The chemical problem here is how to grip a mostly greasy stretch of β-strand. The site, on a DUF4926 domain-containing protein from Paenibacillaceae, is rich in valine and isoleucine, with a phenylalanine, several glycines and some acidic groups among them. The binder, a nanobody, has to cover the hydrocarbon while keeping the polar groups satisfied. All structures and binding effects below come from computation, not measurement.

Target: MERSIIVKFEIFDVVRLLKDFDDEGVLTGEVATIVEVYTLPREGYELEFVGEGGITKALFAVGPDDIELCI

Starting nanobody: QVQLQESGGGLVQPGGSLRLSCSASGSIDRIFLGGWYRQALGKQRELVANILSSGGASYIDSVKGRFTISRDNAKNMVYLQMNSLKPEDTAVYFCNAIASDSLKGKRIFRYWGQGTQVTVSS

Folding the sequences together gives this model.
Amino acid sequence: MERSIIVKFEIFDVVRLLKDFDDEGVLTGEVATIVEVYTLPREGYELEFVGEGGITKALFAVGPDDIELCI
Amino acid sequence: QVQLQESGGGLVQPGGSLRLSCSASGSIDRIFLGGWYRQALGKQRELVANILSSGGASYIDSVKGRFTISRDNAKNMVYLQMNSLKPEDTAVYFCNAIASDSLKGKRIFRYWGQGTQVTVSS
């Protein structure tokens, strides 16, 4: 029997950080796009942060409580 | 203010090609997600393609292999190359962007262009 997996956010959602990630060089309020959604080992979201000139500034995973929808 | 303007639409025969361009101008800071949507007469607006700042792209099944979305981050341009056009591709094509506004505290908004008509007909 296959279970539905409910996630808080979807791929391509644009979100903002609710806490600092100093090791990744990004701070609370910075904006990212979800590029991947994970369900194992737990709900997680790969974020792409866009720097000056449109370059990828950072790329790493966070939990659902670390972000909120921008729009 | 941020403004999106499409160009490159027109009339083309089946099997032909068109390249749509979208220029983002004004107080734009960064485009997080660019995209193209289309709306045929009497139908709902539907997504065609999305593109990330990094160039990663996704497409609806009906256009895969025929359409290519791309972007030029330095010029704030988003493009849609449409090859092997079919009558069912006839629609108004809208540029879409989720972007920050440099004059509004870098707040994030979803912006739409005015649309450009693409007609594929013998």

Numbering is sequential along each chain, with no antibody scheme. Initially, the binder's CDR1 and CDR2 cover target F12, V31, T33, V35 and V50, while CDR3 reaches target V14, V31, C70 and I71. Every edit is to the binder, and each mutant is built on and compared with the incumbent, the best design so far.

## Mutant 1: positions 32 and 53

F32→Y + S53→A shifts predicted binding favorably. In CDR1, tyrosine keeps the phenylalanine's contacts with target V31 and V50 and adds V14. In CDR2, alanine gives up the serine's hydrogen bond to the backbone of target G54 but stays against V50. Both plausibly suit this cluster of valines, though neither can be credited alone. This becomes the incumbent.

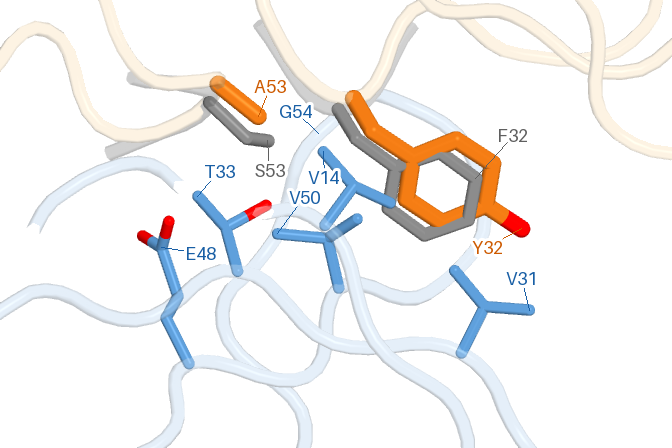
F32→Y + S53→A near target V14, V31, V50 and G54, with old side chains gray, new ones orange and target residues blue. The close-ups each come from a single predicted structure, whose polar contacts are dashed; only those that persist from model to model count as bonds in the text.

## Mutant 2: positions 32 and 110

With Y32→W + R110→Y, predicted binding is badly compromised, and no reliable pose emerges. Y32 sits against target V14, V31 and V50, whereas R110 in CDR3 only grazes I71. Tryptophan may be too bulky for the valine cluster, but it isn't tested alone.

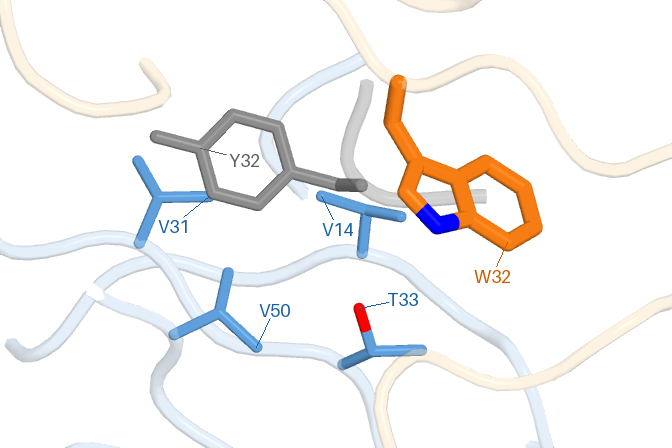
Y32→W laid onto the earlier pose, with target V14, V31, T33 and V50.

## Mutant 3: position 98

I98→N is predicted to bind far more loosely than the incumbent. The CDR3 isoleucine lies against target V14 and I71; with asparagine, the complex can't be placed with confidence. An amide would probably shed water there without finding hydrogen-bond partners to compensate.

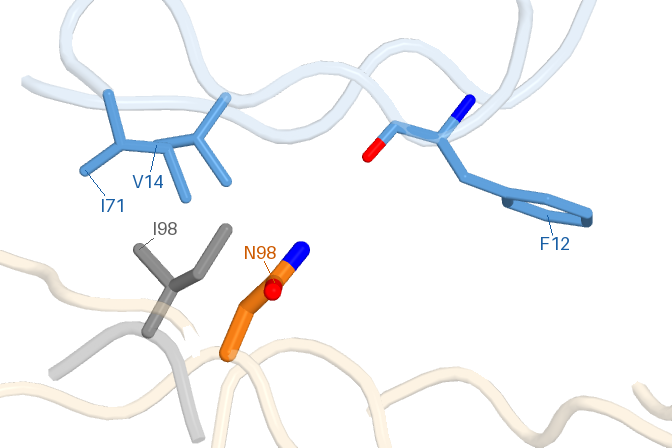
I98→N with target F12, V14 and I71.

## Mutant 4: positions 50 and 52

Here's what N50→D + L52→I does: it sharply lowers predicted affinity, leaving no trustworthy pose. Both CDR2 residues touch target F12, and L52 also meets T33 and V35. A charge beside the ring could be costly, as could isoleucine's different shape.

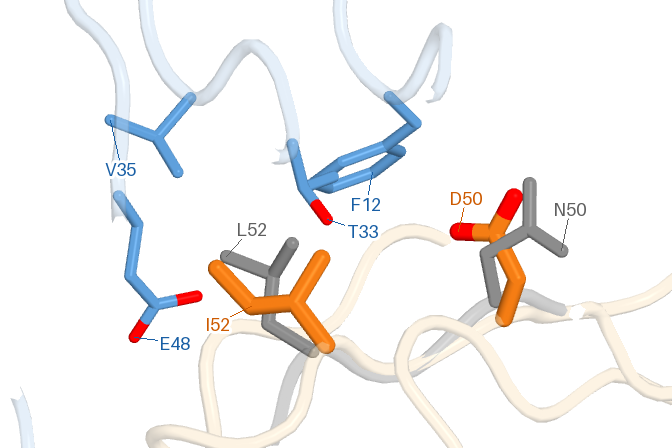
N50→D + L52→I laid onto the earlier pose, with target F12, T33, V35 and E48.

## Mutant 5: positions 30, 33 and 54

R30→E + L33→S + S54→R shifts predicted binding very unfavorably, and the pose is uncertain. In the incumbent, R30 hydrogen-bonds to the backbone of target V50, touches V50 and G51, and forms a salt bridge with target E52. Glutamate could turn that attraction into repulsion. The other edits shrink the leucine against target F12 and replace the serine that hydrogen-bonds to E48, so there are several suspects.

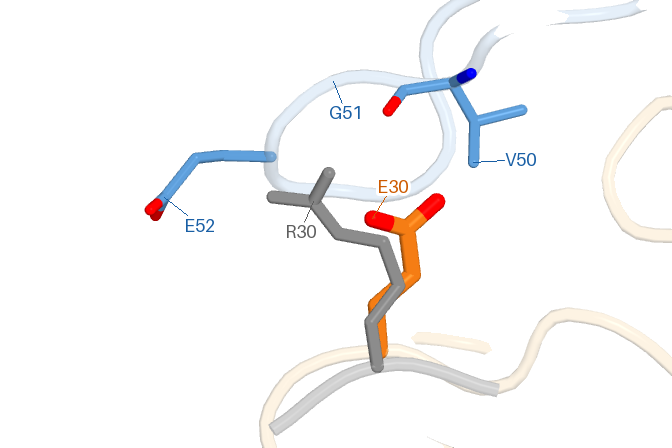
R30→E laid onto the earlier pose, with target V50, G51 and E52.

## Mutant 6: positions 30 and 32

If R30→S + Y32→V were made, binding would be expected to suffer. No dependable pose results, but both CDR1 side chains get much shorter. Serine may not reach the backbone of target V50, and valine would cover less of V14, V31 and V50 than a ring does.

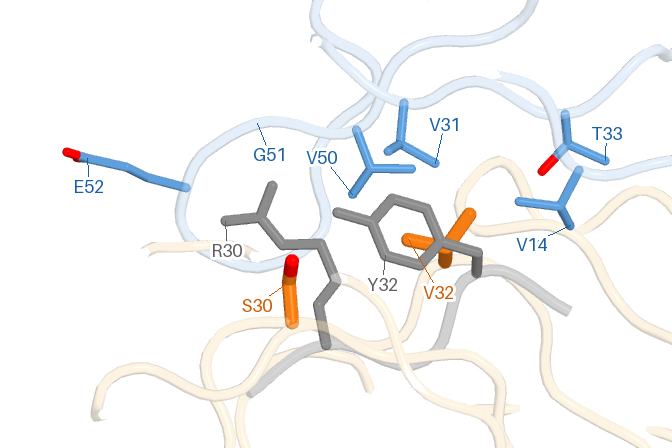
R30→S + Y32→V with target V14, V31, V50 and E52.

## Mutant 7: positions 98 and 110

I98→Q + R110→V comes out far looser than the incumbent in the prediction, with no convincing pose. R110 has little contact to lose, while glutamine puts another amide where isoleucine meets target V14 and I71. Given the asparagine result, position 98 is the likelier cause.

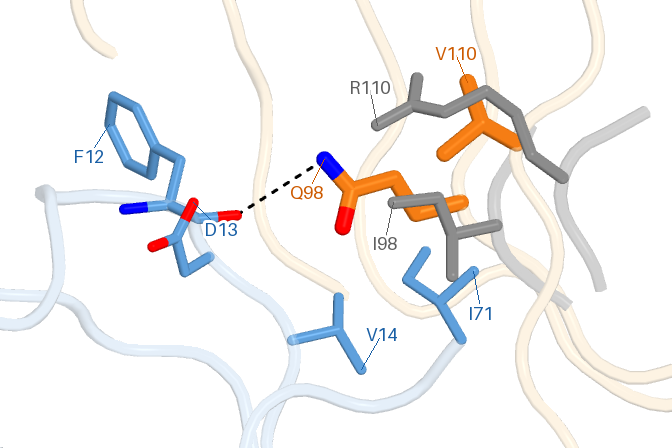
I98→Q + R110→V with target F12, V14 and I71.

## Mutant 8: positions 30 and 32

The effect of R30→H + Y32→W is a steep drop in predicted affinity and an unresolved pose. Histidine lacks arginine's reach and dependable charge for the target's V50 backbone and E52. Tryptophan has now fared badly with different partners, which suggests crowding at the valines without proving it.

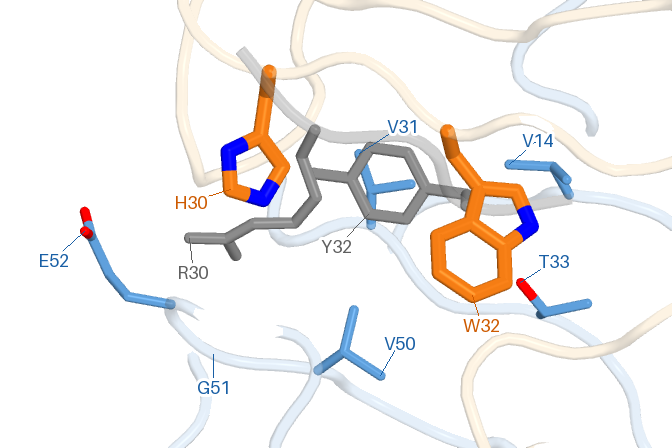
R30→H + Y32→W laid onto the earlier pose, with target V14, V31, V50 and E52.

## Mutant 9: positions 52 and 58

L52→V + S58→R shifts predicted binding strongly for the better. Though smaller than leucine, valine keeps target F12, T33 and V35 and gains E48, perhaps because CDR2 settles closer. Where serine touches only target F12, arginine also reaches I11; its long aliphatic stem can lie along hydrocarbon while the charged tip stays wet. Both edits enter the incumbent.

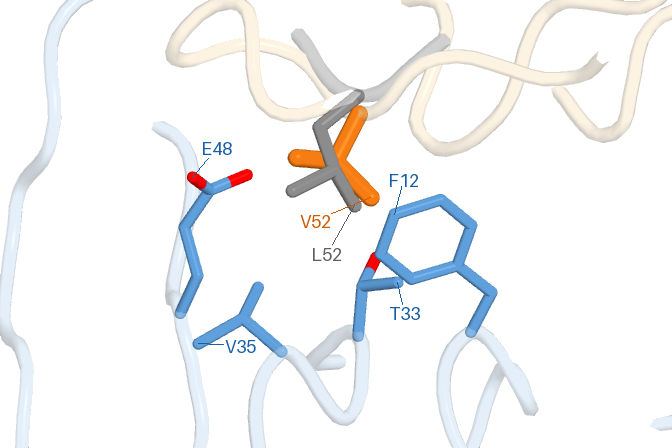
L52→V with target F12, T33, V35 and E48.

## Mutant 10: positions 52, 53 and 57

If V52→L + A53→F + A57→D were made, predicted binding would be much weaker. Leucine keeps target F12 and T33 but loses V35 and E48. Phenylalanine adds target G54 to alanine's V50 contact, and aspartate, like the alanine it replaces, just brushes F12. Meanwhile, binder R30 no longer rests against target V50 and G51, and Y32 loses V50. Extra bulk in CDR2 may be levering CDR1 away.

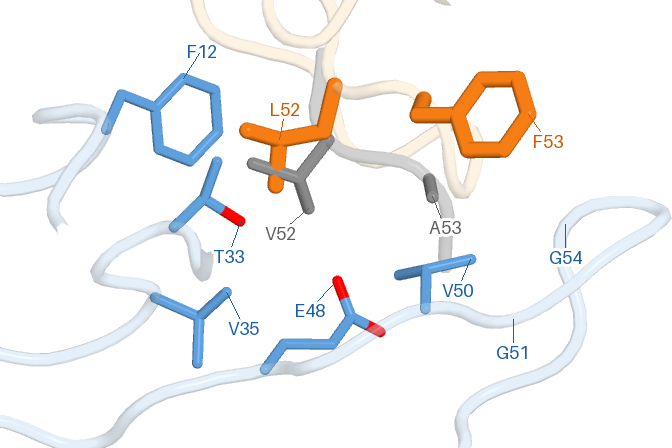
V52→L + A53→F with target F12, V35, E48, V50 and G54.

## Mutant 11: position 58

R58→Y is modelled as a far looser binder than the incumbent. Tyrosine keeps target F12 but loses I11. A rigid ring apparently can't follow the surface as arginine does, though losing the positive charge against an acidic target could matter too.

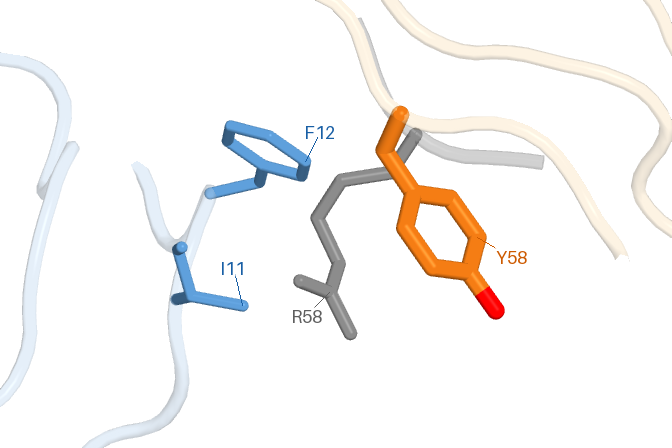
R58→Y with target I11 and F12.

## Mutant 12: position 57

A57→L lowers predicted affinity. Either side chain at this CDR2 position only skims target F12, and binder Y32 even gains a backbone hydrogen bond to target T33. The contacts don't explain the loss.

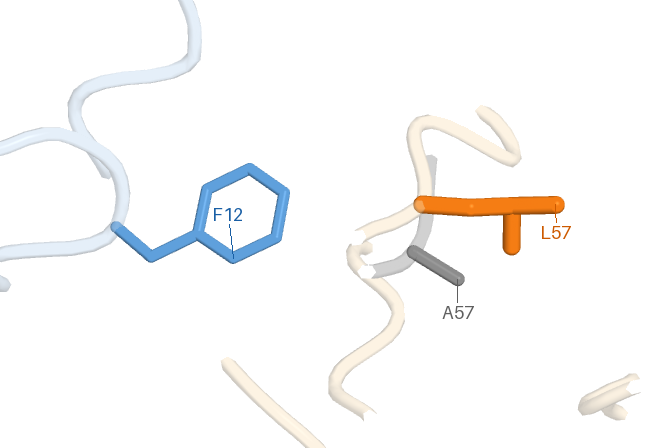
A57→L with target F12.

## Mutant 13: positions 30, 50 and 58

R30→Y + N50→I + R58→I pushes predicted binding far in the unfavorable direction, with no credible pose. It removes the arginine bonded to target V50's backbone, the asparagine against F12, and the arginine spanning I11 and F12. More hydrophobic side chains evidently aren't enough, even on a greasy site.

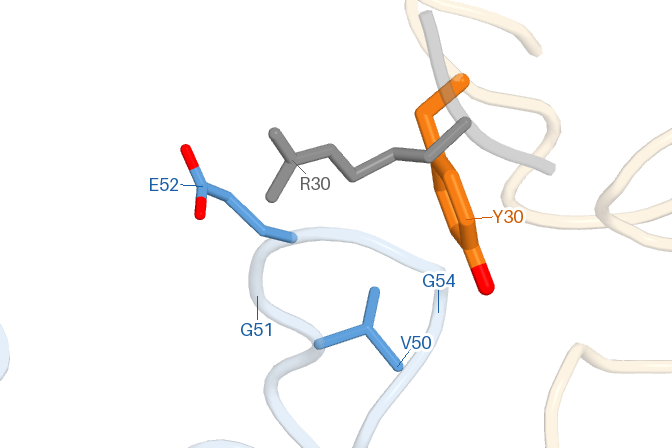
R30→Y with target V50, G51, E52 and G54.

## Mutant 14: positions 33 and 52

With L33→R + V52→G, binding is expected to be severely compromised, and the pose is unreliable. Arginine brings bulk and charge to where leucine meets target F12. Glycine removes the side chain touching target F12, T33, V35 and E48, probably leaving a hole.

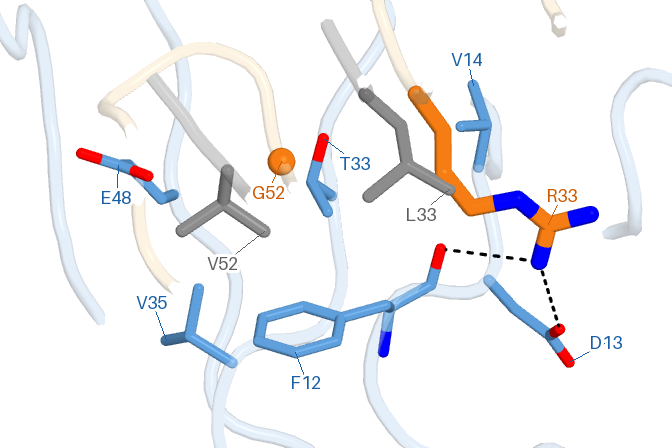
L33→R + V52→G with target F12, T33, V35 and E48.

## Mutant 15: positions 58 and 98

R58→K + I98→T is predicted to bind more loosely than the incumbent. Lysine preserves contact with target I11 and F12, while the shorter, more polar threonine keeps V14 but loses I71. That points toward position 98, without clearing lysine.

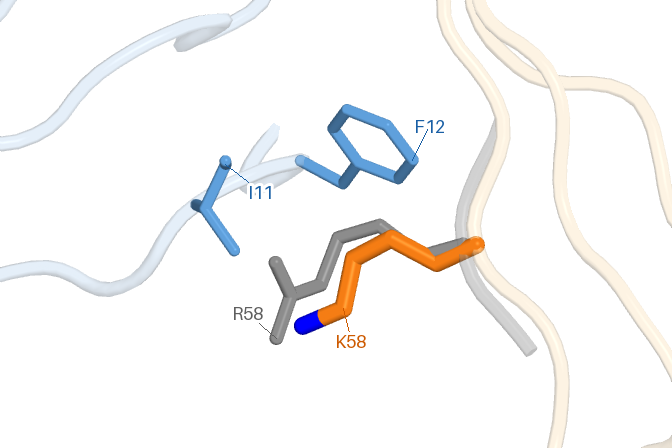
R58→K with target I11 and F12.

## Mutant 16: position 108

Here's what I108→V does: it raises predicted affinity. This CDR3 residue stays against target V31 and C70 and lets go of I71, which binder I98 also covers. Trimming a methyl group may relieve crowding, though the contacts alone don't account for the gain. V108 joins the incumbent.

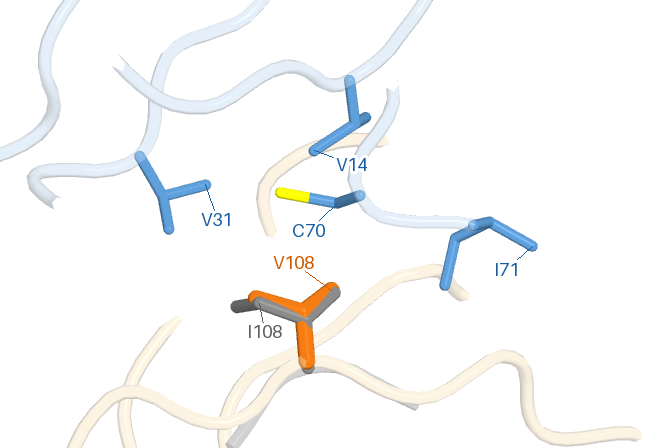
I108→V with target V14, V31, C70 and I71.

## Mutant 17: positions 54 and 58

S54→D + R58→S shifts predicted binding heavily for the worse. Aspartate keeps the backbone hydrogen bond to target E48, but replaces serine's other hydrogen bond with a like charge close to that glutamate. Serine at 58 retains target F12 and loses I11, and binder Y32 slips off V14. Repulsion and lost coverage could both contribute.

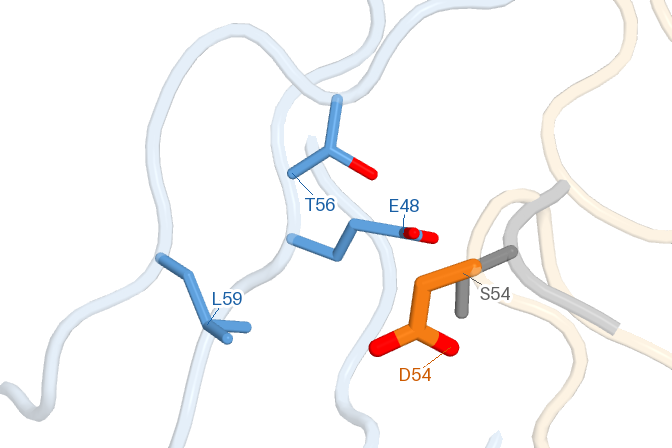
S54→D with target E48, T56 and L59.

## Mutant 18: positions 30, 33 and 110

If R30→K + L33→V + R110→S were made, binding would be expected to improve. Lysine keeps the hydrogen bond and side-chain contact with target V50 but drops G51 and E52. Valine trades leucine's firm contact with target F12 for light touches on F12, V14 and T33. Serine, like arginine, only grazes target I71, and binder V52 loses E48. These contacts give no clear reason for the gain, but all the edits carry forward.

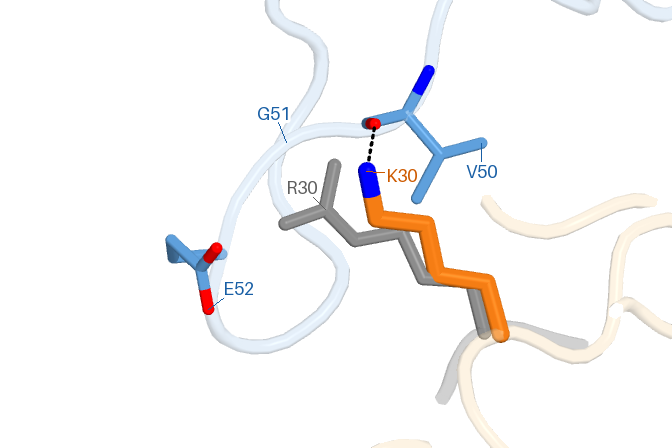
R30→K with target V50, G51 and E52.

## Mutant 19: position 33

V33→W is predicted to be far looser than the incumbent, and yields no believable pose. Valine only just touches target F12, V14 and T33, yet that needn't mean there is room to spare. An indole is probably too large to fit among them.

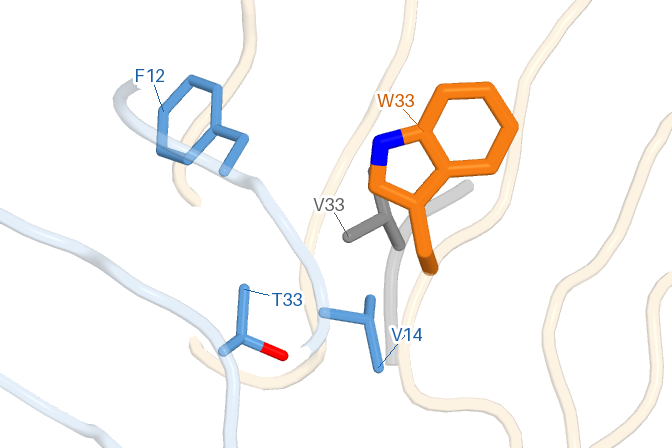
V33→W with target F12, V14 and T33.

## What this target wants

The best design overall is mutant 18, which has a confident modelled interface and far better predicted binding than the start. It carries R30→K + F32→Y + L33→V + L52→V + S53→A + S58→R + I108→V + R110→S.

Final nanobody: QVQLQESGGGLVQPGGSLRLSCSASGSIDKIYVGGWYRQALGKQRELVANIVASGGARYIDSVKGRFTISRDNAKNMVYLQMNSLKPEDTAVYFCNAIASDSLKGKRVFSYWGQGTQVTVSS

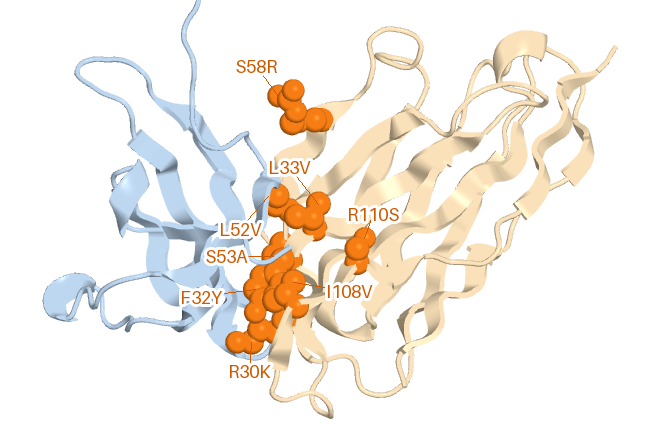
The final complex, with the target pale blue, the binder pale orange and side chains that differ from the start as orange spheres.

The predictions favor modestly sized hydrophobes over the target's greasy strands. On the binder, that means tyrosine at 32 across target V14, V31 and V50, valine at 52 against F12, T33 and V35, isoleucine at 98 against V14 and I71, and valine at 108 against V31 and C70. Valine at 33 and alanine at 53 fit the same pattern, though both arrive alongside other edits.

Around that core, they favor long, flexible, positive side chains: lysine or arginine at 30 to bond with the backbone of target V50, and arginine at 58 to span I11 and F12. Binder S54 hydrogen-bonds to target E48, and N50 rests against F12. Framework N73 bonds to the backbone of target G54, but is never varied.

They disfavor polar residues at 98, tryptophan at 33, tyrosine at 58 and leucine at 57. Less certainly, because the evidence comes from combined edits, they also argue against tryptophan at 32, extra bulk at 52 and 53, and acidic side chains facing target E48 or E52.